The target is a DUF3240 domain-containing protein from Gammaproteobacteria, possibly a single domain of it.

Target sequence: MTEETLNPADSEMLLTLVVGPALSDAVIDWLLVQDDLRGFSSHHGAGHGQDPNSLSATEQVAGRQARVFFNLMLPAARFPDVLARLRAAFSGADLHYWAVPVIHSGHLEPMGKDRGG

Starting minibinder sequence: MRRLRVKNAIERPNGTYIFVLRDVDDPGGDLLYADYDPATGAHRLYTDDKEDLDPEDLDPAILVEYLRAR

Predicted starting complex, target first:
């Protein structure tokens, strides 16, 4: 197969950041001041760690660790710089991350804007 | 008072900091965190899920020294 199916200039990544409640506001603040990011979404969930000493009393009863997940889309070309800034800002903190390639993304409402000019 | 080591300081836009801390006597345990306002010297110590700890468990001098040294 040739590599004709994707345009590298349109290549995007989904970066997911996972922190506990202690860091969630700091991550929000940090994300909002990065001028090369378009936006992010967040949701709450649970981590299921293996170290019971890392859990609060409530978490020990529930058997899980409270987590906040941040998801942001970014051009693949920006990822090395964004990751470097993230590491500089949060070095040593309990922040997990991963990035996956995005095959395609879009926003369906922009077609209405064409009608308004 | 806990023996705490500063791992990092995260500056917020309002000029305050969140410190990432390790309890030296519990190295396998969870990280601890502290809010610090350099304008007032106020601080709060808490766990990853934001449960407050006794602020007297943290000597704020280690926060000041970390900021001065970096």
């Amino acid at each position: 197969m040739t590599e004709e199916t994707l345009n590298p200039a349109d290549s995007e990544m989904l970066l997911t950041l996972v922190v506990g409640p202690a860091l969630s506001d700091a991550v929000i603040d940090w994300l909002l001041v990065q001028d090369d990011l378009r936006g992010f979404s967040s949701h709450h969930g649970a981590g299921h760690g293996q170290d019971p000493n890392s859990l609060s009393a409530t978490e020990q009863v529930a058997g899980r660790q409270a987590r906040v997940f941040f998801n942001l889309m970014l051009p693949a070309a920006r990822f090395p710089d964004v990751l470097a800034r993230l590491r500089a800002a949060f070095s040593g903190a309990d922040l997990h991350y991963w990035a996956v390639p995005v095959i395609h993304s879009g926003h369906l409402e922009p077609m209405g804007k064409d009608r308004g000019g | 008072m806990r023996r705490l080591r500063v791992k990092n300081a995260i500056e917020r836009p309002n000029g305050t900091y969140i410190f990432v801390l390790r309890d030296v006597d519990d190295p396998g345990g969870d990280l601890l965190y502290a809010d610090y306002d350099p304008a007032t010297g106020a601080h709060r110590l808490y766990t990853d899920d934001k449960e407050d700890l006794d602020p007297e468990d943290l000597d704020p001098a280690i926060l000041v020294e970390y900021l001065r040294a970096r």

All structures and binding effects here, however plausible, are computed predictions rather than measurements.

Step 1 is V20I, made on the starting design, which serves as the template until a substitution improves on it. V20, in the binder's second strand, rests against target A93. Relative to the template, predicted binding improves. I20 keeps A93 and also reaches target L23 and G92, while binder I10 picks up target A26. The extra methyl group probably fills space between the target's helix and loop, with the β-branched shape that suits a strand preserved. V20I enters the template.

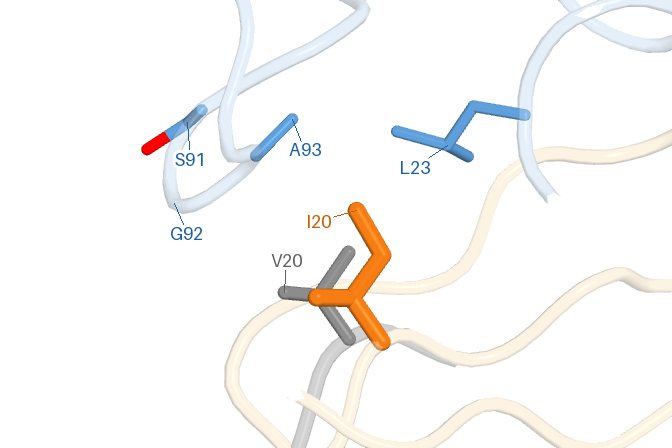
V20I, with the old side chain in gray, the new one in orange, and target L23, S91, G92 and A93 in blue. Only one of the repeated predictions is pictured each time, with dashes for its possible hydrogen bonds; the text follows the consensus of the predictions, so the two can differ.

Step 2 is D48V. D48, in a binder loop, forms a salt bridge with target R67 and a backbone-to-backbone hydrogen bond with target A22. When D48V is modeled, the complex is strongly destabilized. The backbone bond survives but the salt bridge goes, and binder N8, I10 and I20 lose contacts with target A89, A26 and L23, respectively. A nonpolar side chain cannot pair with arginine, and the more distant losses suggest that the binder sits less snugly overall. The template keeps D48.

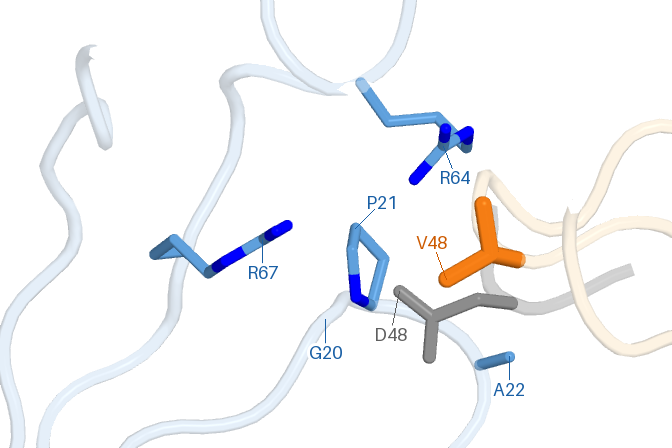
D48V with target G20, P21, A22, R64 and R67.

Step 3 is I18G. I18, in the second strand, lies against A26 on a target helix. The predicted interface is likely worse than the template's. G18 makes no lasting contact and binder I20 loses target G92, although binder D49 gains a hydrogen bond to target S56. Glycine probably leaves a gap in the nonpolar face and makes the strand more flexible. I18 stays.

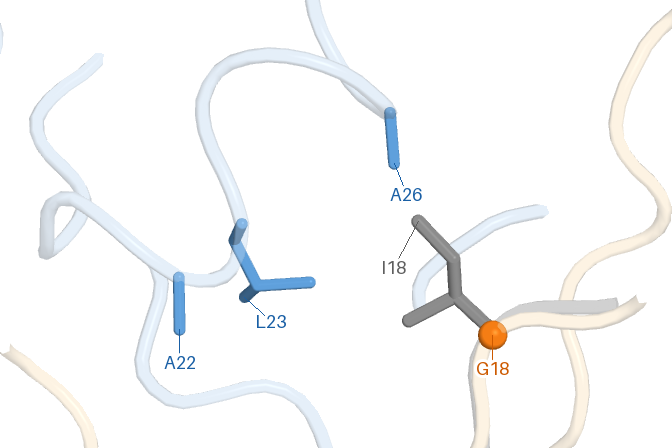
I18G with target A22, L23 and A26.

Step 4 is D48N, at the aspartate that pairs with target R67 and bonds to the backbone of target A22. If D48N is built into the binder, the target is expected to find it a looser partner. The backbone bond remains, and the salt bridge is the only contact lost. Asparagine is close to aspartate in size and shape, so this comparison points to the negative charge as what matters. The substitution is dropped.

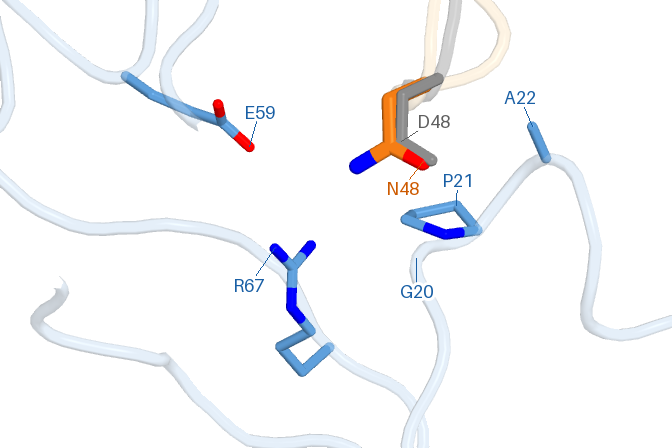
D48N with target G20, P21, A22, E59 and R67.

Step 5 is D48S, again replacing the partner of target R67 and A22. Relative to the template, computed binding deteriorates. S48 holds the backbone bond to A22 but has no salt bridge, and binder I20 slips off target L23. A short, neutral hydroxyl side chain is apparently no replacement for the carboxylate. D48 is retained.

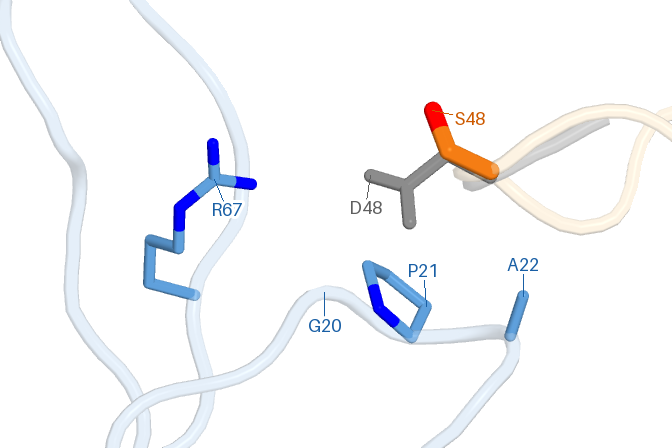
D48S with target G20, P21, A22 and R67.

Step 6 is D48L, at the same position facing target R67 and A22. In the model, the complex is greatly destabilized. L48 keeps the backbone bond and adds packing against target G20, but the salt bridge disappears, as does the contact of binder I20 with target L23. All four replacements lack the charge, and the two nonpolar ones fare worst, perhaps because they also crowd polar groups without offering them a partner. The template is unchanged.

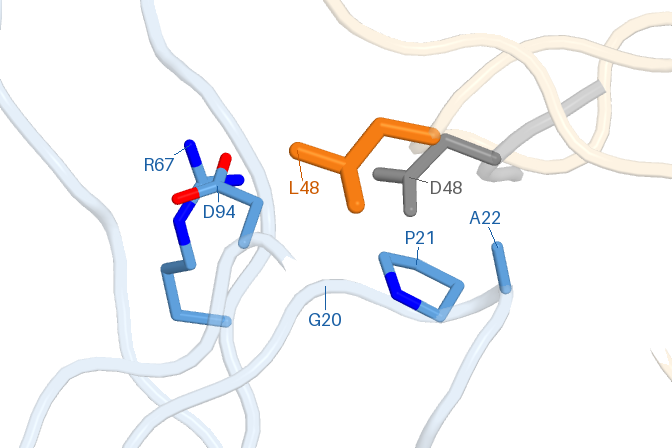
D48L with target G20, P21, A22, R67 and D94.

Step 7 is K50R. K50, in the same binder loop, lies across target P21 and A22 and forms a salt bridge with target D25. The modeled interface is likely on a par with the template's. R50 still covers P21 and A22, but the salt bridge is gone and binder I20 loses target G92. This ion pair seems to count for less than the one at position 48. K50 stays.

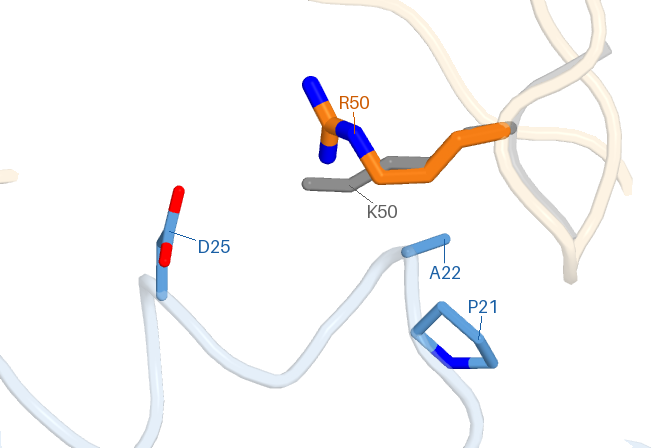
K50R with target P21, A22 and D25.

Step 8 is I20F. I20 fits against target L23, G92 and A93. With I20F, the binder is predicted to be a looser partner for the target. F20 retains L23 and A93 but not G92, and binder N8, I10 and L31 lose their packing against target S91, A26 and D94, respectively. The space that accepts one methyl more than valine is probably too tight for a ring, which nudges the neighbors away. I20 is kept.

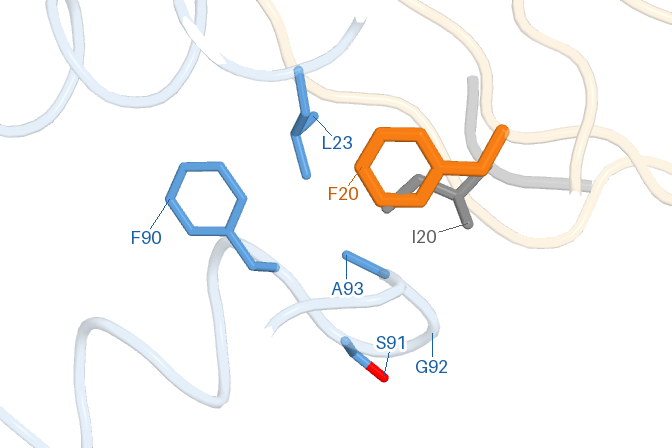
I20F with target L23, F90, S91, G92 and A93.

Step 9 is Y33L. Y33, in the binder's third strand, covers A22 and L23 on the target helix. Against the template, predicted binding weakens. L33 touches the same two residues, but binder I10 loses target A26, binder I20 loses target L23, and binder D48 ends up near the like charge of target D94. A broad, flat ring may seat the sheet on the helix better than leucine does. Y33 remains.

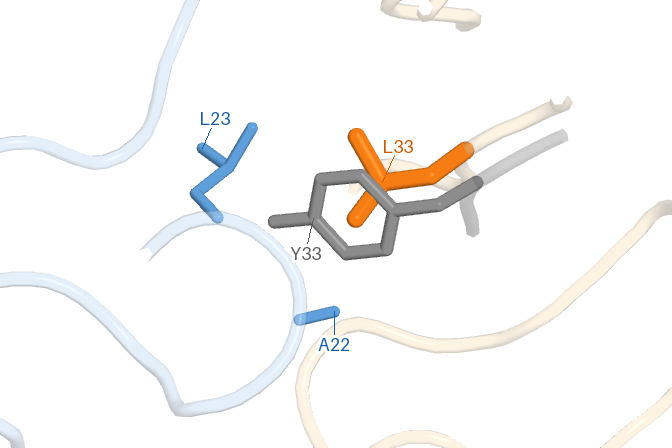
Y33L with target A22 and L23.

Step 10 is Y46F. Y46, in the fourth strand, touches target A22. When Y46F is modeled, the complex is stabilized. F46 keeps that contact, and binder R12 now lies against target D25 and A26. The contacts at position 46 do not explain the gain by themselves. One possibility is that the hydroxyl is costly to bury beside a nonpolar surface, and that the binder settles closer without it. Y46F joins V20I in the template.

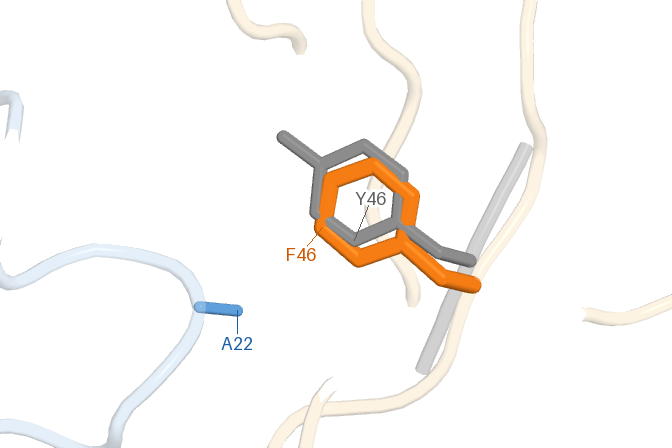
Y46F with target A22.

Step 11 is I18V. In the current template, I18 only grazes target A22, L23 and A26. The predicted interface is likely as good as the template's. V18 brushes A22 and L23 and no longer reaches A26. Given the earlier glycine result, this position seems to need some nonpolar bulk that supports the strand, and valine supplies enough. With no gain, I18 stays.

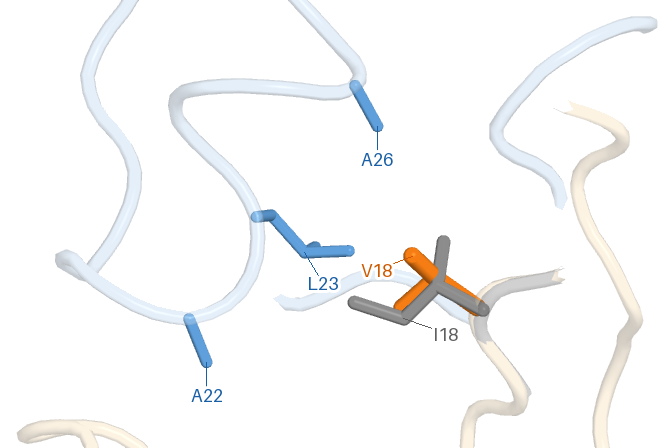
I18V with target A22, L23 and A26.

Step 12 is E56A. Binder E56 is a loop residue with no persistent target contact. If E56A is introduced, the target is expected to find the binder an essentially unchanged partner. A56 makes no contact either, so removing this charge presumably alters little that the target encounters. The substitution is not adopted.

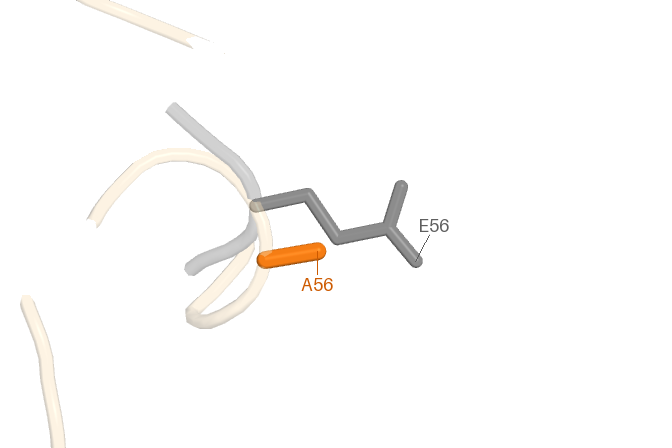
E56A, with no target residue near enough to be drawn.

Step 13 is L31K. L31, in a binder loop, rests on A93 and D94 in a target loop. Relative to the template, modeled binding deteriorates. K31 gains a salt bridge with D94 and a hydrogen bond to the backbone of target S54, but it leaves A93. Binder R12 also loses target D25, and binder I20 loses target L23. The new polar bonds probably fail to repay the lost nonpolar packing and the cost of stripping water from lysine. L31 is retained.

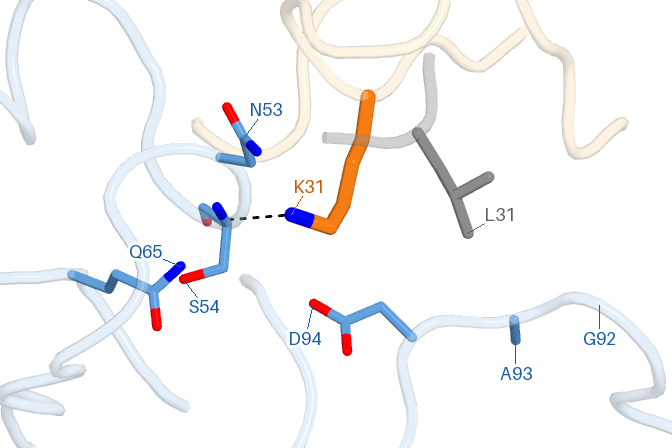
L31K with target N53, S54, Q65, G92, A93 and D94.

Step 14 is R12H. R12, in the binder's first strand, lies along target D25 and A26 and forms a salt bridge with target D29. In the model, the stability of the complex is largely unaffected. H12 just brushes D29 and keeps none of the other contacts. So small an effect is hard to read from the contacts, though a salt bridge exposed to water often contributes little. R12 stays.

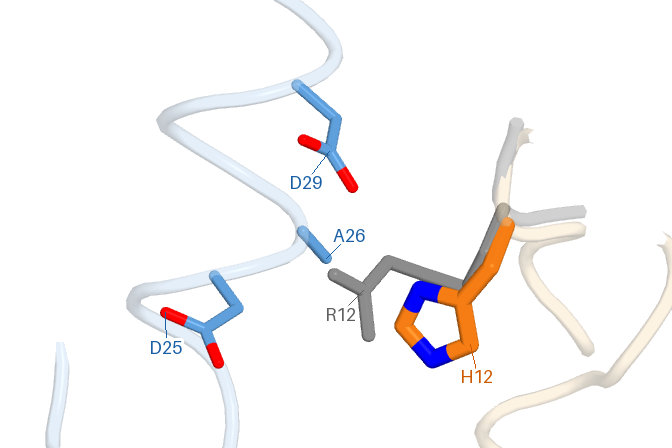
R12H with target D25, A26 and D29.

Step 15 is K7R. K7, also in the first strand, makes only glancing contact with target S91 and G92. The computed interface is likely about equal to the template's. R7 adds a hydrogen bond to the backbone of G92, which may simply replace one that water already supplies. K7 is kept.

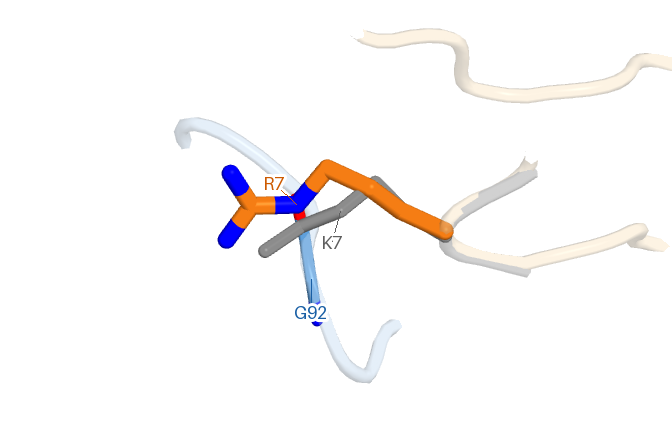
K7R with target G92.

Step 16 is E51T. E51, in a binder loop, forms a hydrogen bond with target T58. With E51T, the target is predicted to hold the binder about as tightly as before. The shorter T51 has no stable contact, which suggests that this peripheral bond is dispensable. The template keeps E51.

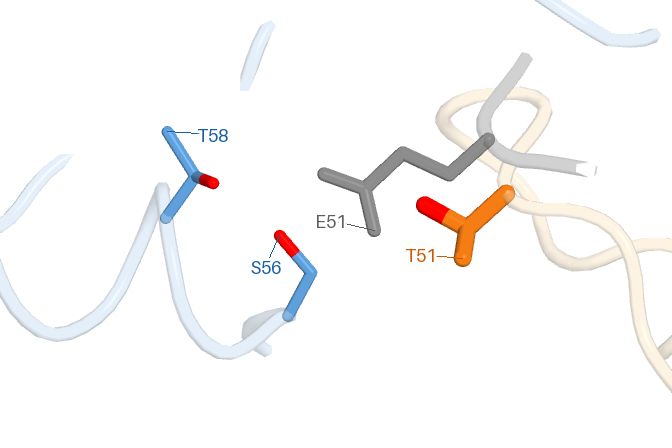
E51T with target S56 and T58.

Step 17 is G28A. G28 sits in a binder loop with no regular contact to the target. Relative to the template, predicted binding holds roughly steady. A28 likewise touches nothing on the target. Binder D49 is no longer close to the like charge of target E59, but this brings no evident benefit. The loop appears to tolerate the methyl group, and G28 stays.

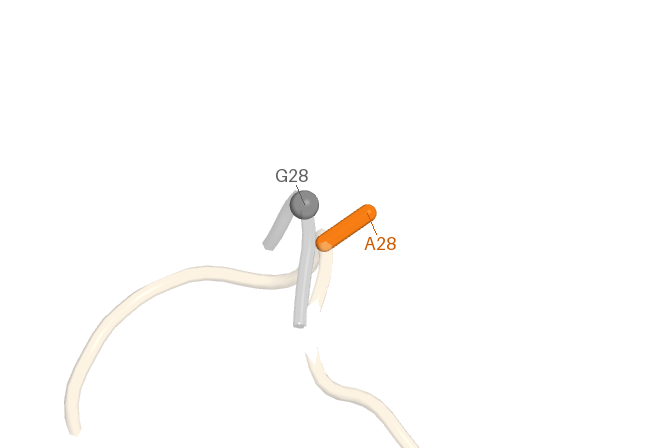
G28A, with no target residue within drawing range.

Step 18 is Y33F, at the tyrosine covering target A22 and L23. When Y33F is modeled, the complex is about as stable as before. F33 preserves both contacts. Taken with the leucine result, this suggests that the ring matters here and the hydroxyl does not. The same chemical change helps in the model at position 46, so its value evidently depends on the surroundings. Y33 is kept.

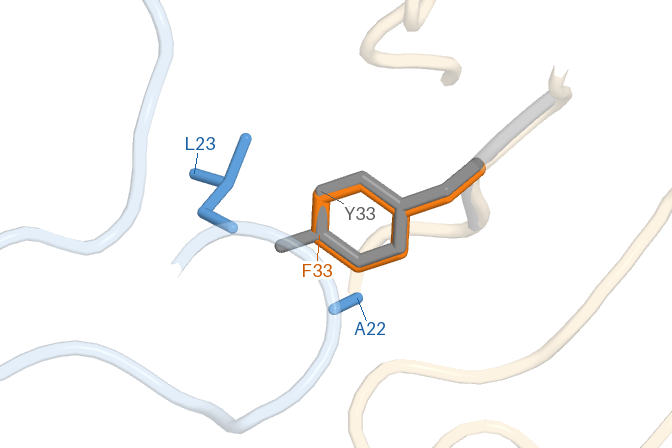
Y33F with target A22 and L23.

Step 19 is P13L. P13, in the loop after the binder's first strand, rests against target D29. The predicted interface is likely better than the template's. L13 keeps that contact, extends to target V33 and forms a hydrogen bond to D29 through its backbone, while binder R12 now packs against D29 too. Leucine offers both a backbone NH, which proline lacks, and a longer nonpolar reach along the helix, and either may account for the gain. P13L is carried forward.

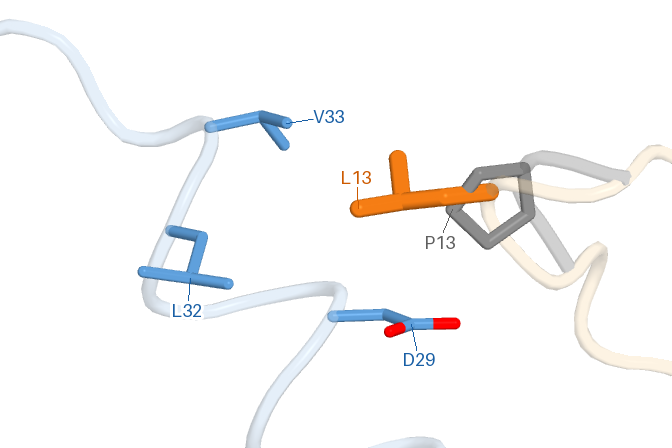
P13L with target D29, L32 and V33.

The best design is P13L/V20I/Y46F. Its predicted binding is far better than that of the starting design, and its interface is modeled with confidence.

Final sequence: MRRLRVKNAIERLNGTYIFILRDVDDPGGDLLYADYDPATGAHRLFTDDKEDLDPEDLDPAILVEYLRAR

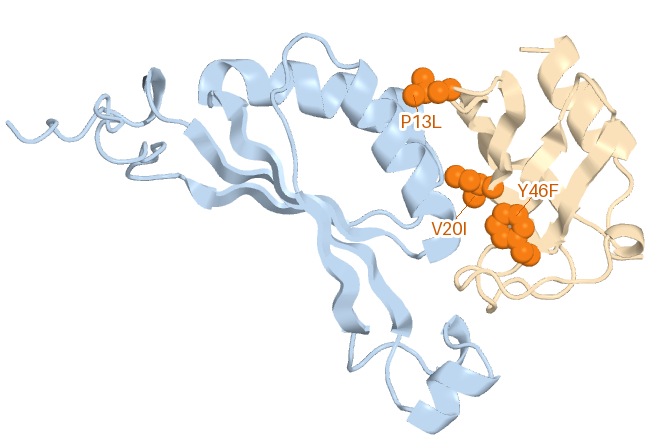
The final complex, with the target in pale blue, the binder in pale orange and the side chains that differ from the start as orange spheres.

For this target, the predictions favor a closely fitted nonpolar face over target A22, L23, A26, G92 and A93, together with one well-placed charge. That charge is binder D48, which pairs with target R67 while its backbone bonds to target A22. On the binder's sheet, they favor isoleucine at 20, isoleucine or valine at 18, an aromatic ring at 33, and phenylalanine over tyrosine at 46. In its loops, they favor leucine at 13, reaching target D29 and V33, and leucine over lysine at 31. Binder N8 and I10 hold the target's A89 to S91 stretch in both the starting and final models, but are untested.

The changes to avoid, by these predictions, are neutral residues at binder position 48, especially nonpolar ones, a bulky ring at 20, glycine at 18, leucine at 33, and trading nonpolar packing for a salt bridge at 31. The substitutions tried at binder positions 7, 12, 28, 50, 51 and 56 leave predicted binding about the same, so adding or removing a polar contact at the rim appears to matter less than the fit of the central face and the pairing with target R67.